Substitutions in a minibinder against the molybdopterin synthase catalytic subunit

The surface that this binder covers on the molybdopterin synthase catalytic subunit, from unclassified Pelagibacteraceae, combines strands bearing aromatic side chains, neighboring helices and loops, and a partly helical stretch near the C-terminus. Polar and charged groups lie among its hydrophobic patches. The binder, 66 residues long, meets this surface with a helix and three strands.

Target sequence: MIKITKEGFSLEEEFKKIHSQKNGAYSFFLGTVRQDVNDNIDGIFLECYEDLAYNQLNKIKEDSVKKWNLSDCTIIHRIGDLRISEKIVLVIAAAPHRSDCIEACEYIIDTLKANVALWKFHIKGKEKKPVDQKKKDLDKYLSWGQIIS

Starting binder sequence: SKEEEKKIEKRVKRKLERLLRRKFGKRLKKLDVYVKIPDGYLKIAIEVIDKDGNVYVLAKPFELKN

Folding the sequences together gives this model.
């Protein structure tokens, strides 16, 4: 299952949905909102074009299922206003054997950070300040001054 | 106004599409460009897929200058 939502999620509820007697292993990744080391932030604001982000997540899931022969895979990503310590993202990889689950889960998270287009802002009081992300391969080809004029 | 924002969105989208199509040329398999202007930011999301299957993604907000 792929879900992009402003709502929270429950790890136990999502495990119950994916749990099956055919699975011998599950790997979980839970991302949460952490305090910034340089700024004392109240939270983050995440935004995306949902159709694009959904398609990007679905491609990651499909590639992972094929490569590691996963029996099932759940990716839930929150958007909107998220406060410090709130859950952001859940990945569950299910398979007969542990190495497939663990390797797939790592691939999914690494690829999600690289290939899913999300706009991120830090929230401080009433302000939302954009956060630079390390997705810069295209940035070097673009003359932003001419493009945004 | 919403009409002016939509005109800017279309212009920026068209410039980005033209530049990226020229840069990737025949290697380009898929190009998706999204431009949105809310809350004083120009929000841009780009996905490029080349014929080798490489994926290039950018998601960048710009503060609009007064």
């Amino acid at each position: 299952m792929i879900k992009i939502t402003k709502e929270g999620f429950s790890l136990e509820e999502e495990f119950k949905k994916i749990h099956s007697q055919k699975n011998g292993a599950y790997s979980f990744f839970l991302g949460t909102v952490r305090q910034d080391v340089n700024d004392n932030i109240d939270g983050i604001f995440l935004e995306c074009y949902e159709d694009l982000a959904y398609n990007q997540l679905n491609k990651i899931k499909e590639d992972s299922v094929k490569k590691w022969n996963l029996s099932d895979c759940t990716i839930i990503h929150r958007i909107g206003d998220l406060r410090i310590s709130e859950k952001i993202v859940l990945v569950i990889a299910a398979a007969p054997h542990r190495s497939d689950c663990i390797e797939a889960c790592e691939y999914i998270i690494d690829t999600l950070k690289a290939n899913v287009a999300l706009w991120k802002f830090h929230i401080k009081g009433k302000e939302k300040k954009p956060v630079d992300q390390k997705k810069k391969d295209l940035d070097k080809y673009l003359s932003w001054g001419q493009i945004i004029s | 106004s919403k009409e002016e924002e939509k005109k800017i969105e279309k212009r920026v989208k068209r410039k980005l599409e033209r530049l990226l199509r020229r840069k990737f040329g025949k290697r380009l398999k898929k190009l998706d460009v999204y431009v949105k202007i809310p809350d004083g930011y120009l929000k841009i999301a780009i996905e490029v897929i080349d014929k080798d299957g490489n994926v290039y993604v950018l998601a960048k907000p710009f503060e609009l200058k007064n």

All structures and effects on binding described here come from computer prediction, not from experiment.

In the starting design, the binder's helix lies along the target's C-terminal stretch. Its second strand runs past target Trp119, to which binder Ile44 makes a backbone hydrogen bond, and its third strand reaches from target Asn115 to Trp144. Both chains have a Glu47, so the two need to be kept distinct. Each variant is made from the best design so far and compared with it.

1. Lys43→Val, in the binder's second strand, is predicted to impair binding. The lysine forms a salt bridge with target Glu47 and rests against target Trp119 and Phe121, whereas the valine variant cannot be placed reliably on the target. A short, uncharged side chain probably lacks both the reach and the charge for this site. Lys43 stays.

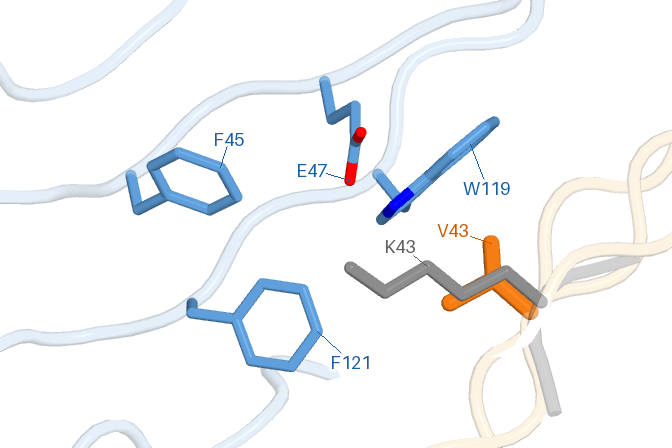
Lys43→Val, with the old side chain in gray, the new one in orange, and target Phe45, Glu47, Trp119 and Phe121 in blue. Throughout, dashed lines are the polar contacts of just the one model drawn; the text goes by what most predictions agree on, which may be fewer bonds.

2. With Val12→Ala and Lys15→Thr in the helix, plus Tyr41→Phe and Leu42→Arg in the second strand, computed binding goes down. Originally, binder Val12 and Lys15 touch target Ile147, Lys15 and Tyr41 hydrogen-bond to the target's backbone, and Leu42 meets target Ile148. No dependable complex emerges for the variant, which is dropped. Poorer cover of the two isoleucines may contribute, but no single substitution can be blamed.

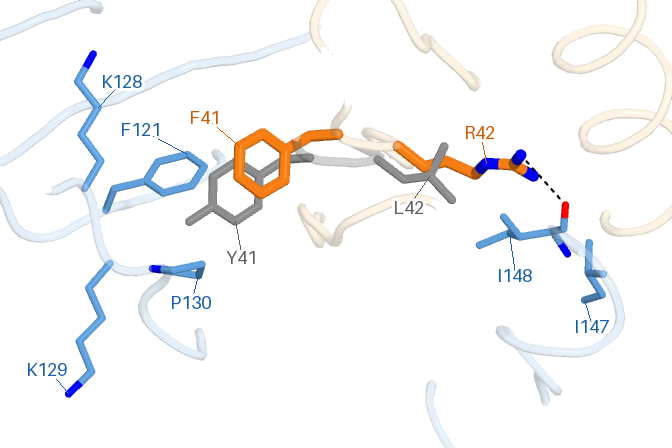
Tyr41→Phe and Leu42→Arg, with target Phe121, Lys128, Pro130, Ile147 and Ile148.

3. Val55→Ile and Lys60→Glu, both in the third strand, leave computed binding about level. Ile55 keeps the contact with target Asn115 and also reaches target Lys59. Glu60 gives up the lysine's salt bridge to target Asp139 and its contact with Trp144, only grazing Trp119. Either gains and losses offset each other or neither matters much, and the pair is not kept.

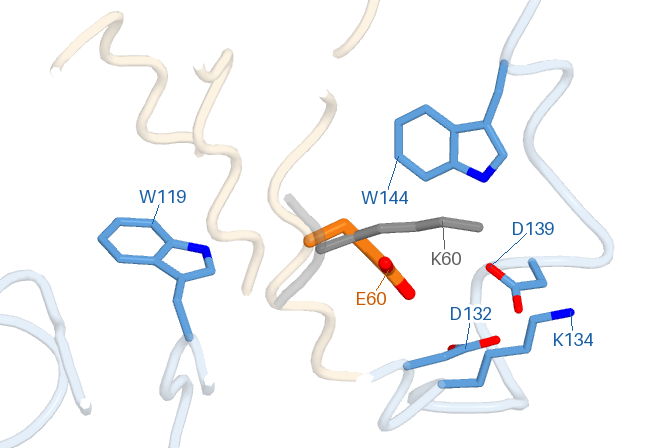
Lys60→Glu, with target Trp119, Asp139 and Trp144.

4. The variant combining Tyr34→Lys, Leu42→Pro, Lys43→Ile and Phe62→Ile, spread over all three strands, is inferior by the score. Its position on the target is uncertain, and it is discarded. It removes the binder tyrosine that lies against target Tyr49 and Leu52, as well as the lysine paired with target Glu47. Proline also tends to disrupt strands, so several causes are plausible.

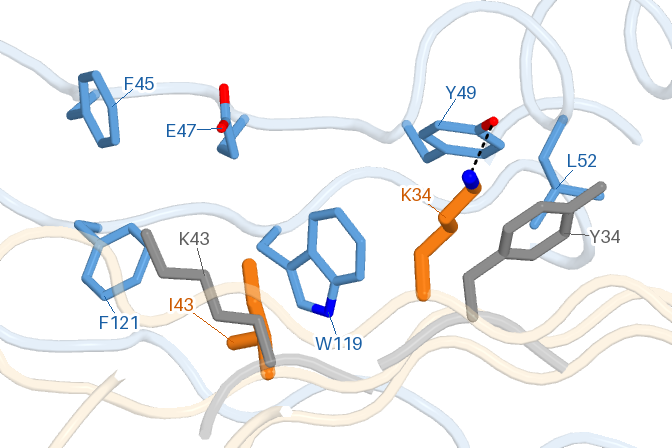
Lys43→Ile and Tyr34→Lys, with target Glu47, Tyr49, Leu52 and Trp119.

5. Phe62→Tyr, in the third strand, makes little difference to predicted binding. The phenylalanine contacts target Trp144 and Ile148. Tyrosine stays against Trp144 and adds hydrogen bonds to it and to target Asp139, but loses Ile148. New hydrogen bonds need not bring a net gain, perhaps because they replace bonds to water. The substitution is not adopted.

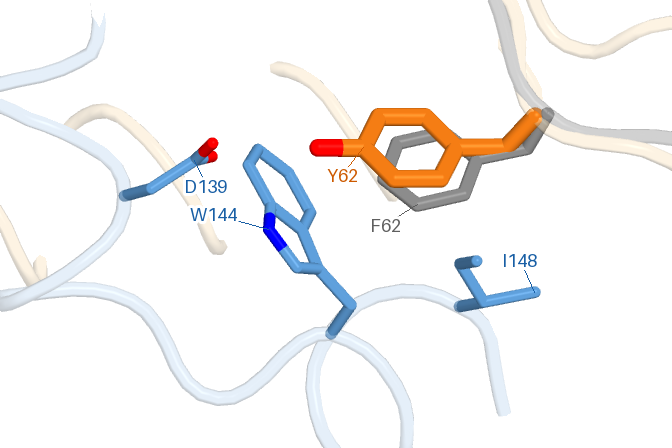
Phe62→Tyr, with target Asp139, Trp144 and Ile148.

6. Leu42→Lys with Glu47→Gln, both in the second strand, makes the design less likely to bind, by the model. Binder Leu42 normally covers target Ile148, while binder Glu47 lies against target Leu52 and hydrogen-bonds to Gln56. The variant has no convincing bound arrangement and is set aside. Either the new charge beside a hydrophobic residue or the loss of the carboxylate could be responsible.

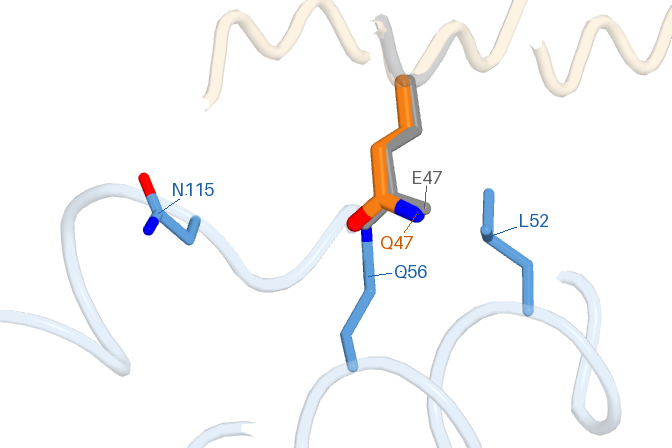
Binder Glu47→Gln, with target Leu52, Gln56 and Asn115.

7. Ile46→Met in the second strand joins Leu58→Tyr, Lys60→Leu and Phe62→Lys in the third, and computed binding falls. Between them, the original residues cover target Leu138, Asp139, Trp144 and Ile148. The model cannot settle on a complex for the variant, possibly because so much of this largely hydrophobic patch changes shape and charge at once. None of these substitutions is kept.

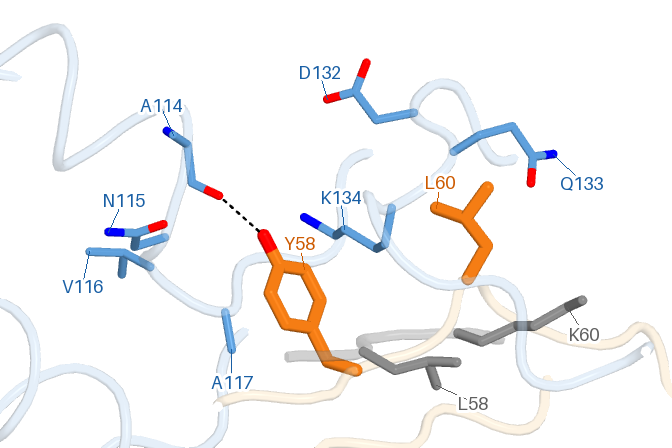
Leu58→Tyr and Lys60→Leu, with target Ala114 to Ala117 and Asp132 to Lys134.

8. On its own, binder Glu47→Leu is predicted to impair binding. Leucine might seem a good partner for target Leu52, but its side chain cannot reproduce the glutamate's hydrogen bond to target Gln56, and no reliable complex is predicted. This suggests that the site needs the polar group as well as the carbon chain. The glutamate stays.

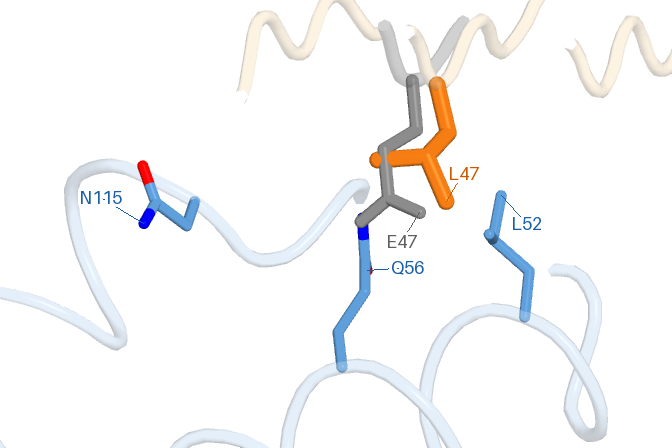
Binder Glu47→Leu, with target Leu52, Gln56 and Asn115.

9. Pairing Lys60→Glu with Phe62→Ile gives a variant that is roughly equal by the score. Ile62 touches target Trp144 and Ile148 as the phenylalanine does, while Glu60 replaces the salt bridge to target Asp139 with a nearby like charge. That this is tolerated suggests the bridge contributes little. The starting design remains the best design so far.

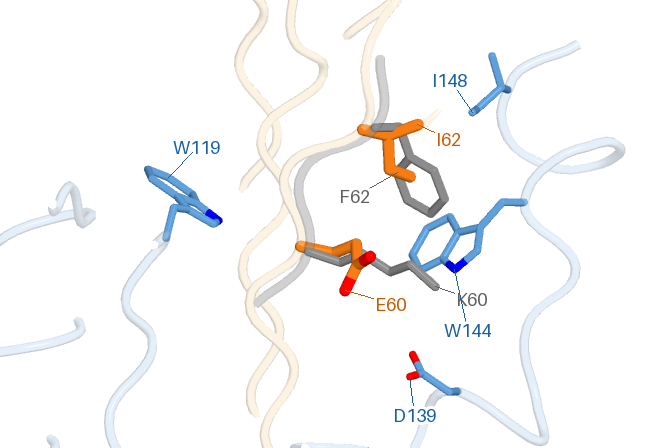
Lys60→Glu and Phe62→Ile, with target Trp119, Asp139, Trp144 and Ile148.

10. With Pro38→Ser in the first strand and Pro61→Ala in the third, computed binding goes up sharply. Ser38 only brushes target Glu47, where the proline has no lasting contact, and Ala61 retains target Phe121 but loses Pro130. These contacts do not explain the gain. One possibility is that replacing proline, which restricts the backbone and lacks an amide hydrogen, lets the strands sit better. Both substitutions are carried forward, with their separate shares unknown.

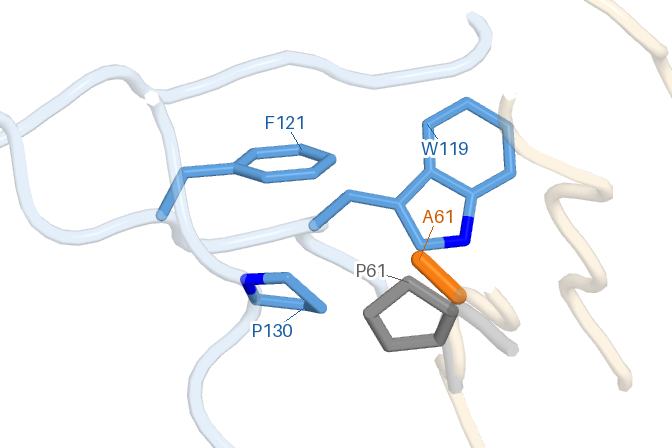
Pro61→Ala, with target Trp119, Phe121 and Pro130.

11. Lys6→Glu, Lys10→Arg, Tyr41→Phe and Phe62→Trp together are predicted to improve binding. The two helix positions have no stable target contact before or after. Phe41 stays against target Phe121 and Pro130, and leans on Lys128 where the tyrosine hydrogen-bonds to its backbone. Trp62 presents a larger ring to target Trp144 and Ile148, and binder Ala61 now reaches target Pro130. Closer hydrophobic packing may be the reason, though no substitution is isolated. All four are kept.

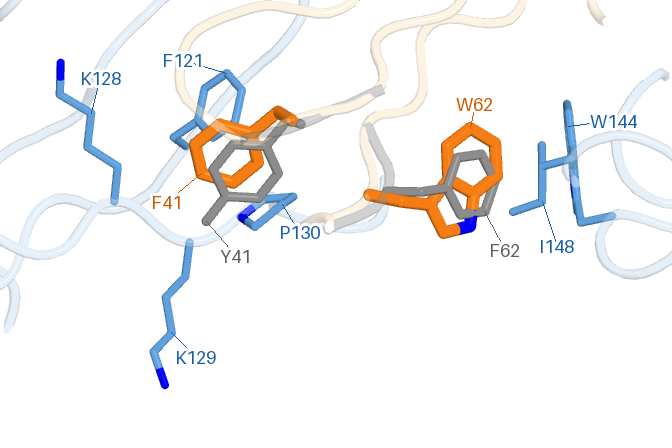
Tyr41→Phe and Phe62→Trp, with target Phe121, Lys128, Pro130, Trp144 and Ile148.

12. After Trp62→Ile, the design is about as likely to bind, by the model. Isoleucine still meets target Trp144 and Ile148, although some contacts elsewhere lapse, including that of binder Leu42 with target Ile148. An aromatic ring appears unnecessary here, but with nothing gained, Trp62 remains.

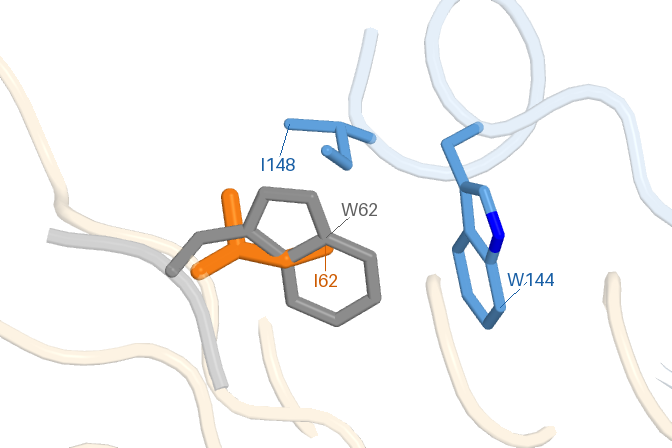
Trp62→Ile, with target Trp144 and Ile148.

13. Binder Glu47→Met is far inferior by the score. Methionine preserves the packing against target Leu52 and Gln56, but the hydrogen bond to Gln56 disappears. Because this is a lone substitution that keeps the same neighbors, it points to the glutamate's polar, charged end as the important feature. The variant is discarded.

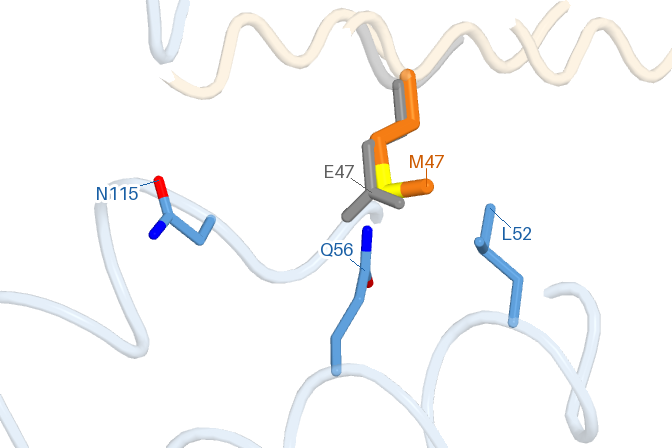
Binder Glu47→Met, with target Leu52, Gln56 and Asn115.

14. Computed binding holds steady with Asn54→Glu, in the third strand. The asparagine has no consistent partner, whereas the glutamate forms a salt bridge with target Lys136. Charged groups must shed water to pair, which may cancel the benefit. Asn54 is retained.

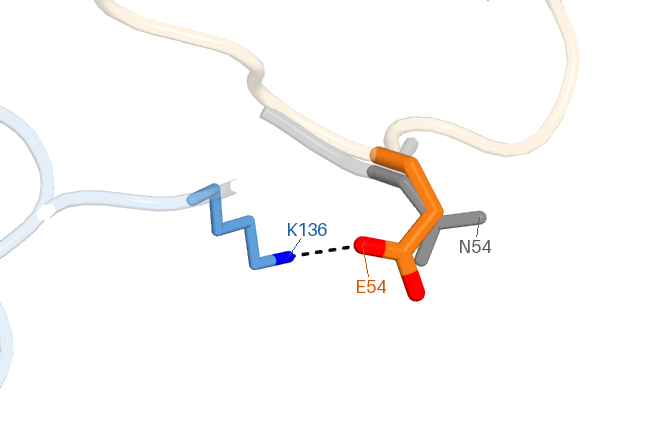
Asn54→Glu, with target Lys136.

15. Glu4→Lys and Arg11→Lys in the helix, with the reversions Phe41→Tyr and Ala61→Pro, lower computed binding. Position 4 has no stable contact either way. Lys11 loses the arginine's hydrogen bond to the backbone of target Ser149, and Tyr41 lacks the phenylalanine's contact with target Lys128. Pro61 touches the same residues as alanine but may constrain the strand. Any of these could contribute, and the set is dropped.

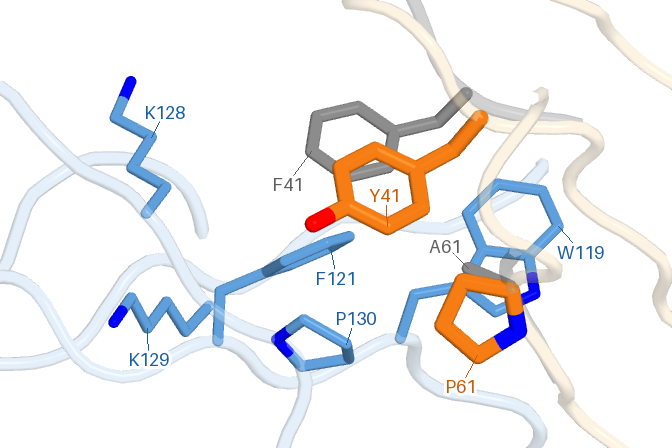
Phe41→Tyr and Ala61→Pro, with target Trp119, Phe121, Lys128 and Pro130.

16. A binder carrying Lys36→Arg and Glu47→Ile is much less likely to bind, by the model. In the best design so far, first-strand Lys36 forms a salt bridge with target Glu47, while arginine rests on target Tyr49 instead. Binder Ile47 keeps target Leu52 but loses Gln56 altogether. That loss fits the other results at position 47, although the arginine may add to the cost. Neither is kept.

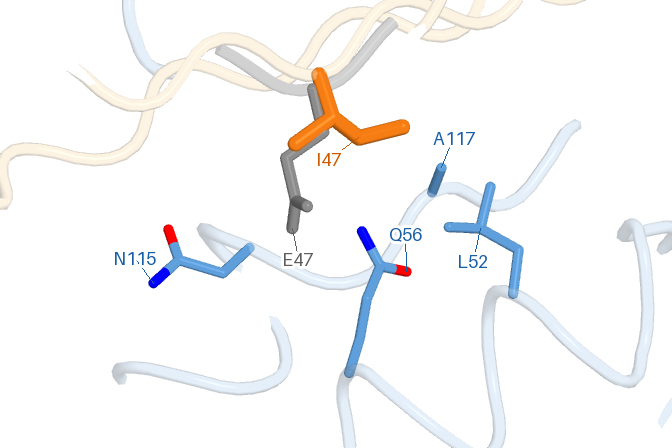
Binder Glu47→Ile, with target Leu52, Gln56, Asn115 and Ala117.

17. Val55→Ile, now by itself, has no appreciable effect on predicted binding. The extra carbon again reaches target Lys59 while contact with target Asn115 persists. This added contact appears to be worth little, so Val55 stays.

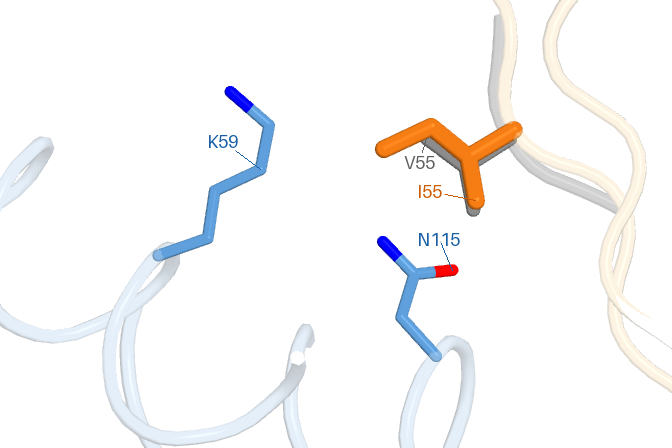
Val55→Ile, with target Lys59 and Asn115.

18. Asp32→Val, in the first strand, is superior by the score. The aspartate makes no lasting contact, but valine settles against target Leu52, and binder Tyr34 shifts from Leu52 to target Trp119. Valine is hydrophobic and well suited to strands, so it plausibly helps both the packing and the local backbone. It is carried forward.

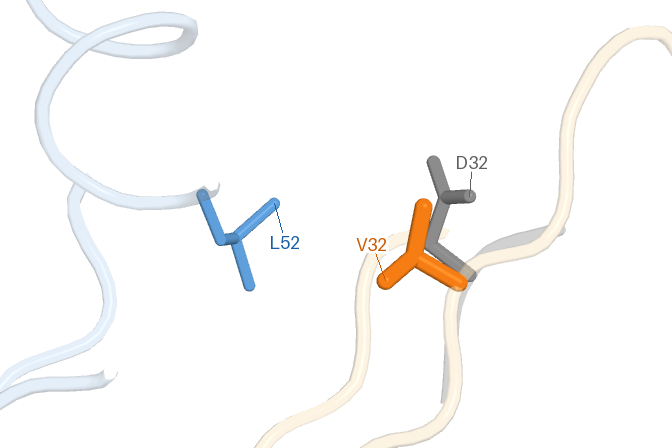
Asp32→Val, with target Leu52.

19. Glu6→Lys, Lys7→Arg and Lys13→Glu in the helix, together with Trp62→Phe, leave computed binding essentially unchanged. None of these helix positions engages the target steadily, and phenylalanine covers target Trp144 and Ile148 as tryptophan does. This fits a tolerance for different large hydrophobic residues at position 62. The variant is not adopted.

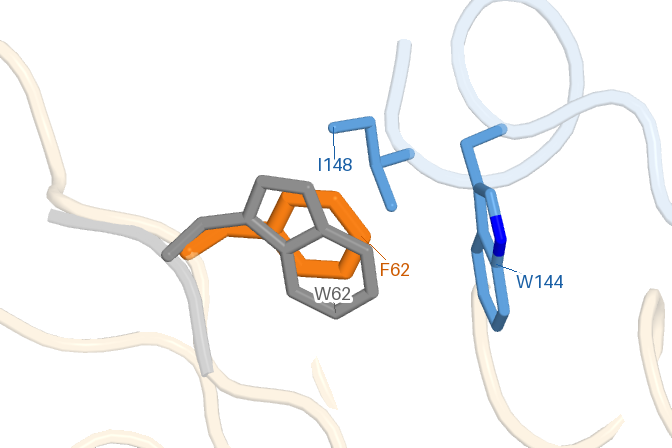
Trp62→Phe, with target Trp144 and Ile148.

The best design overall is variant 18, which carries Lys6→Glu, Lys10→Arg, Asp32→Val, Pro38→Ser, Tyr41→Phe, Pro61→Ala and Phe62→Trp. It is far superior to the starting design by the score, and its interface is predicted with confidence.

Final binder sequence: SKEEEEKIERRVKRKLERLLRRKFGKRLKKLVVYVKISDGFLKIAIEVIDKDGNVYVLAKAWELKN

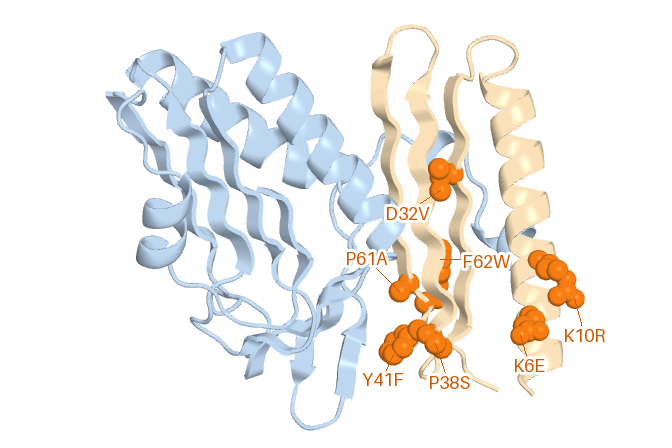
The whole final complex, with the target in pale blue, the binder in pale orange, and the side chains that differ from the start as orange spheres.

Against this target, the predictions favor a broad hydrophobic interface with a few specific polar partners. Binder Leu16, Leu20, Phe24, Ile44, Ile46 and Leu58 cover the patch formed by target Leu138, Leu142 and Trp144, though none is tested alone. Valine is favored over aspartate at binder position 32, beside target Leu52. Phe41, against target Phe121 and Pro130, belongs to a favorable combination, and position 62 accepts phenylalanine, tyrosine, tryptophan or isoleucine. The largest predicted gain comes from replacing the prolines at 38 and 61 together with serine and alanine.

Among polar residues, the predictions most clearly favor binder Glu47 facing target Gln56, followed by binder Lys43 facing target Glu47. Binder Arg11 and Lys15, which hydrogen-bond to the target's C-terminal backbone, seem worth keeping, although they are changed only in combinations. The salt bridges available to binder positions 54 and 60 make little computed difference. By the model, the things to avoid are hydrophobic replacements at binder positions 43 and 47 and, less certainly, a positive charge at 42 or proline in the strands.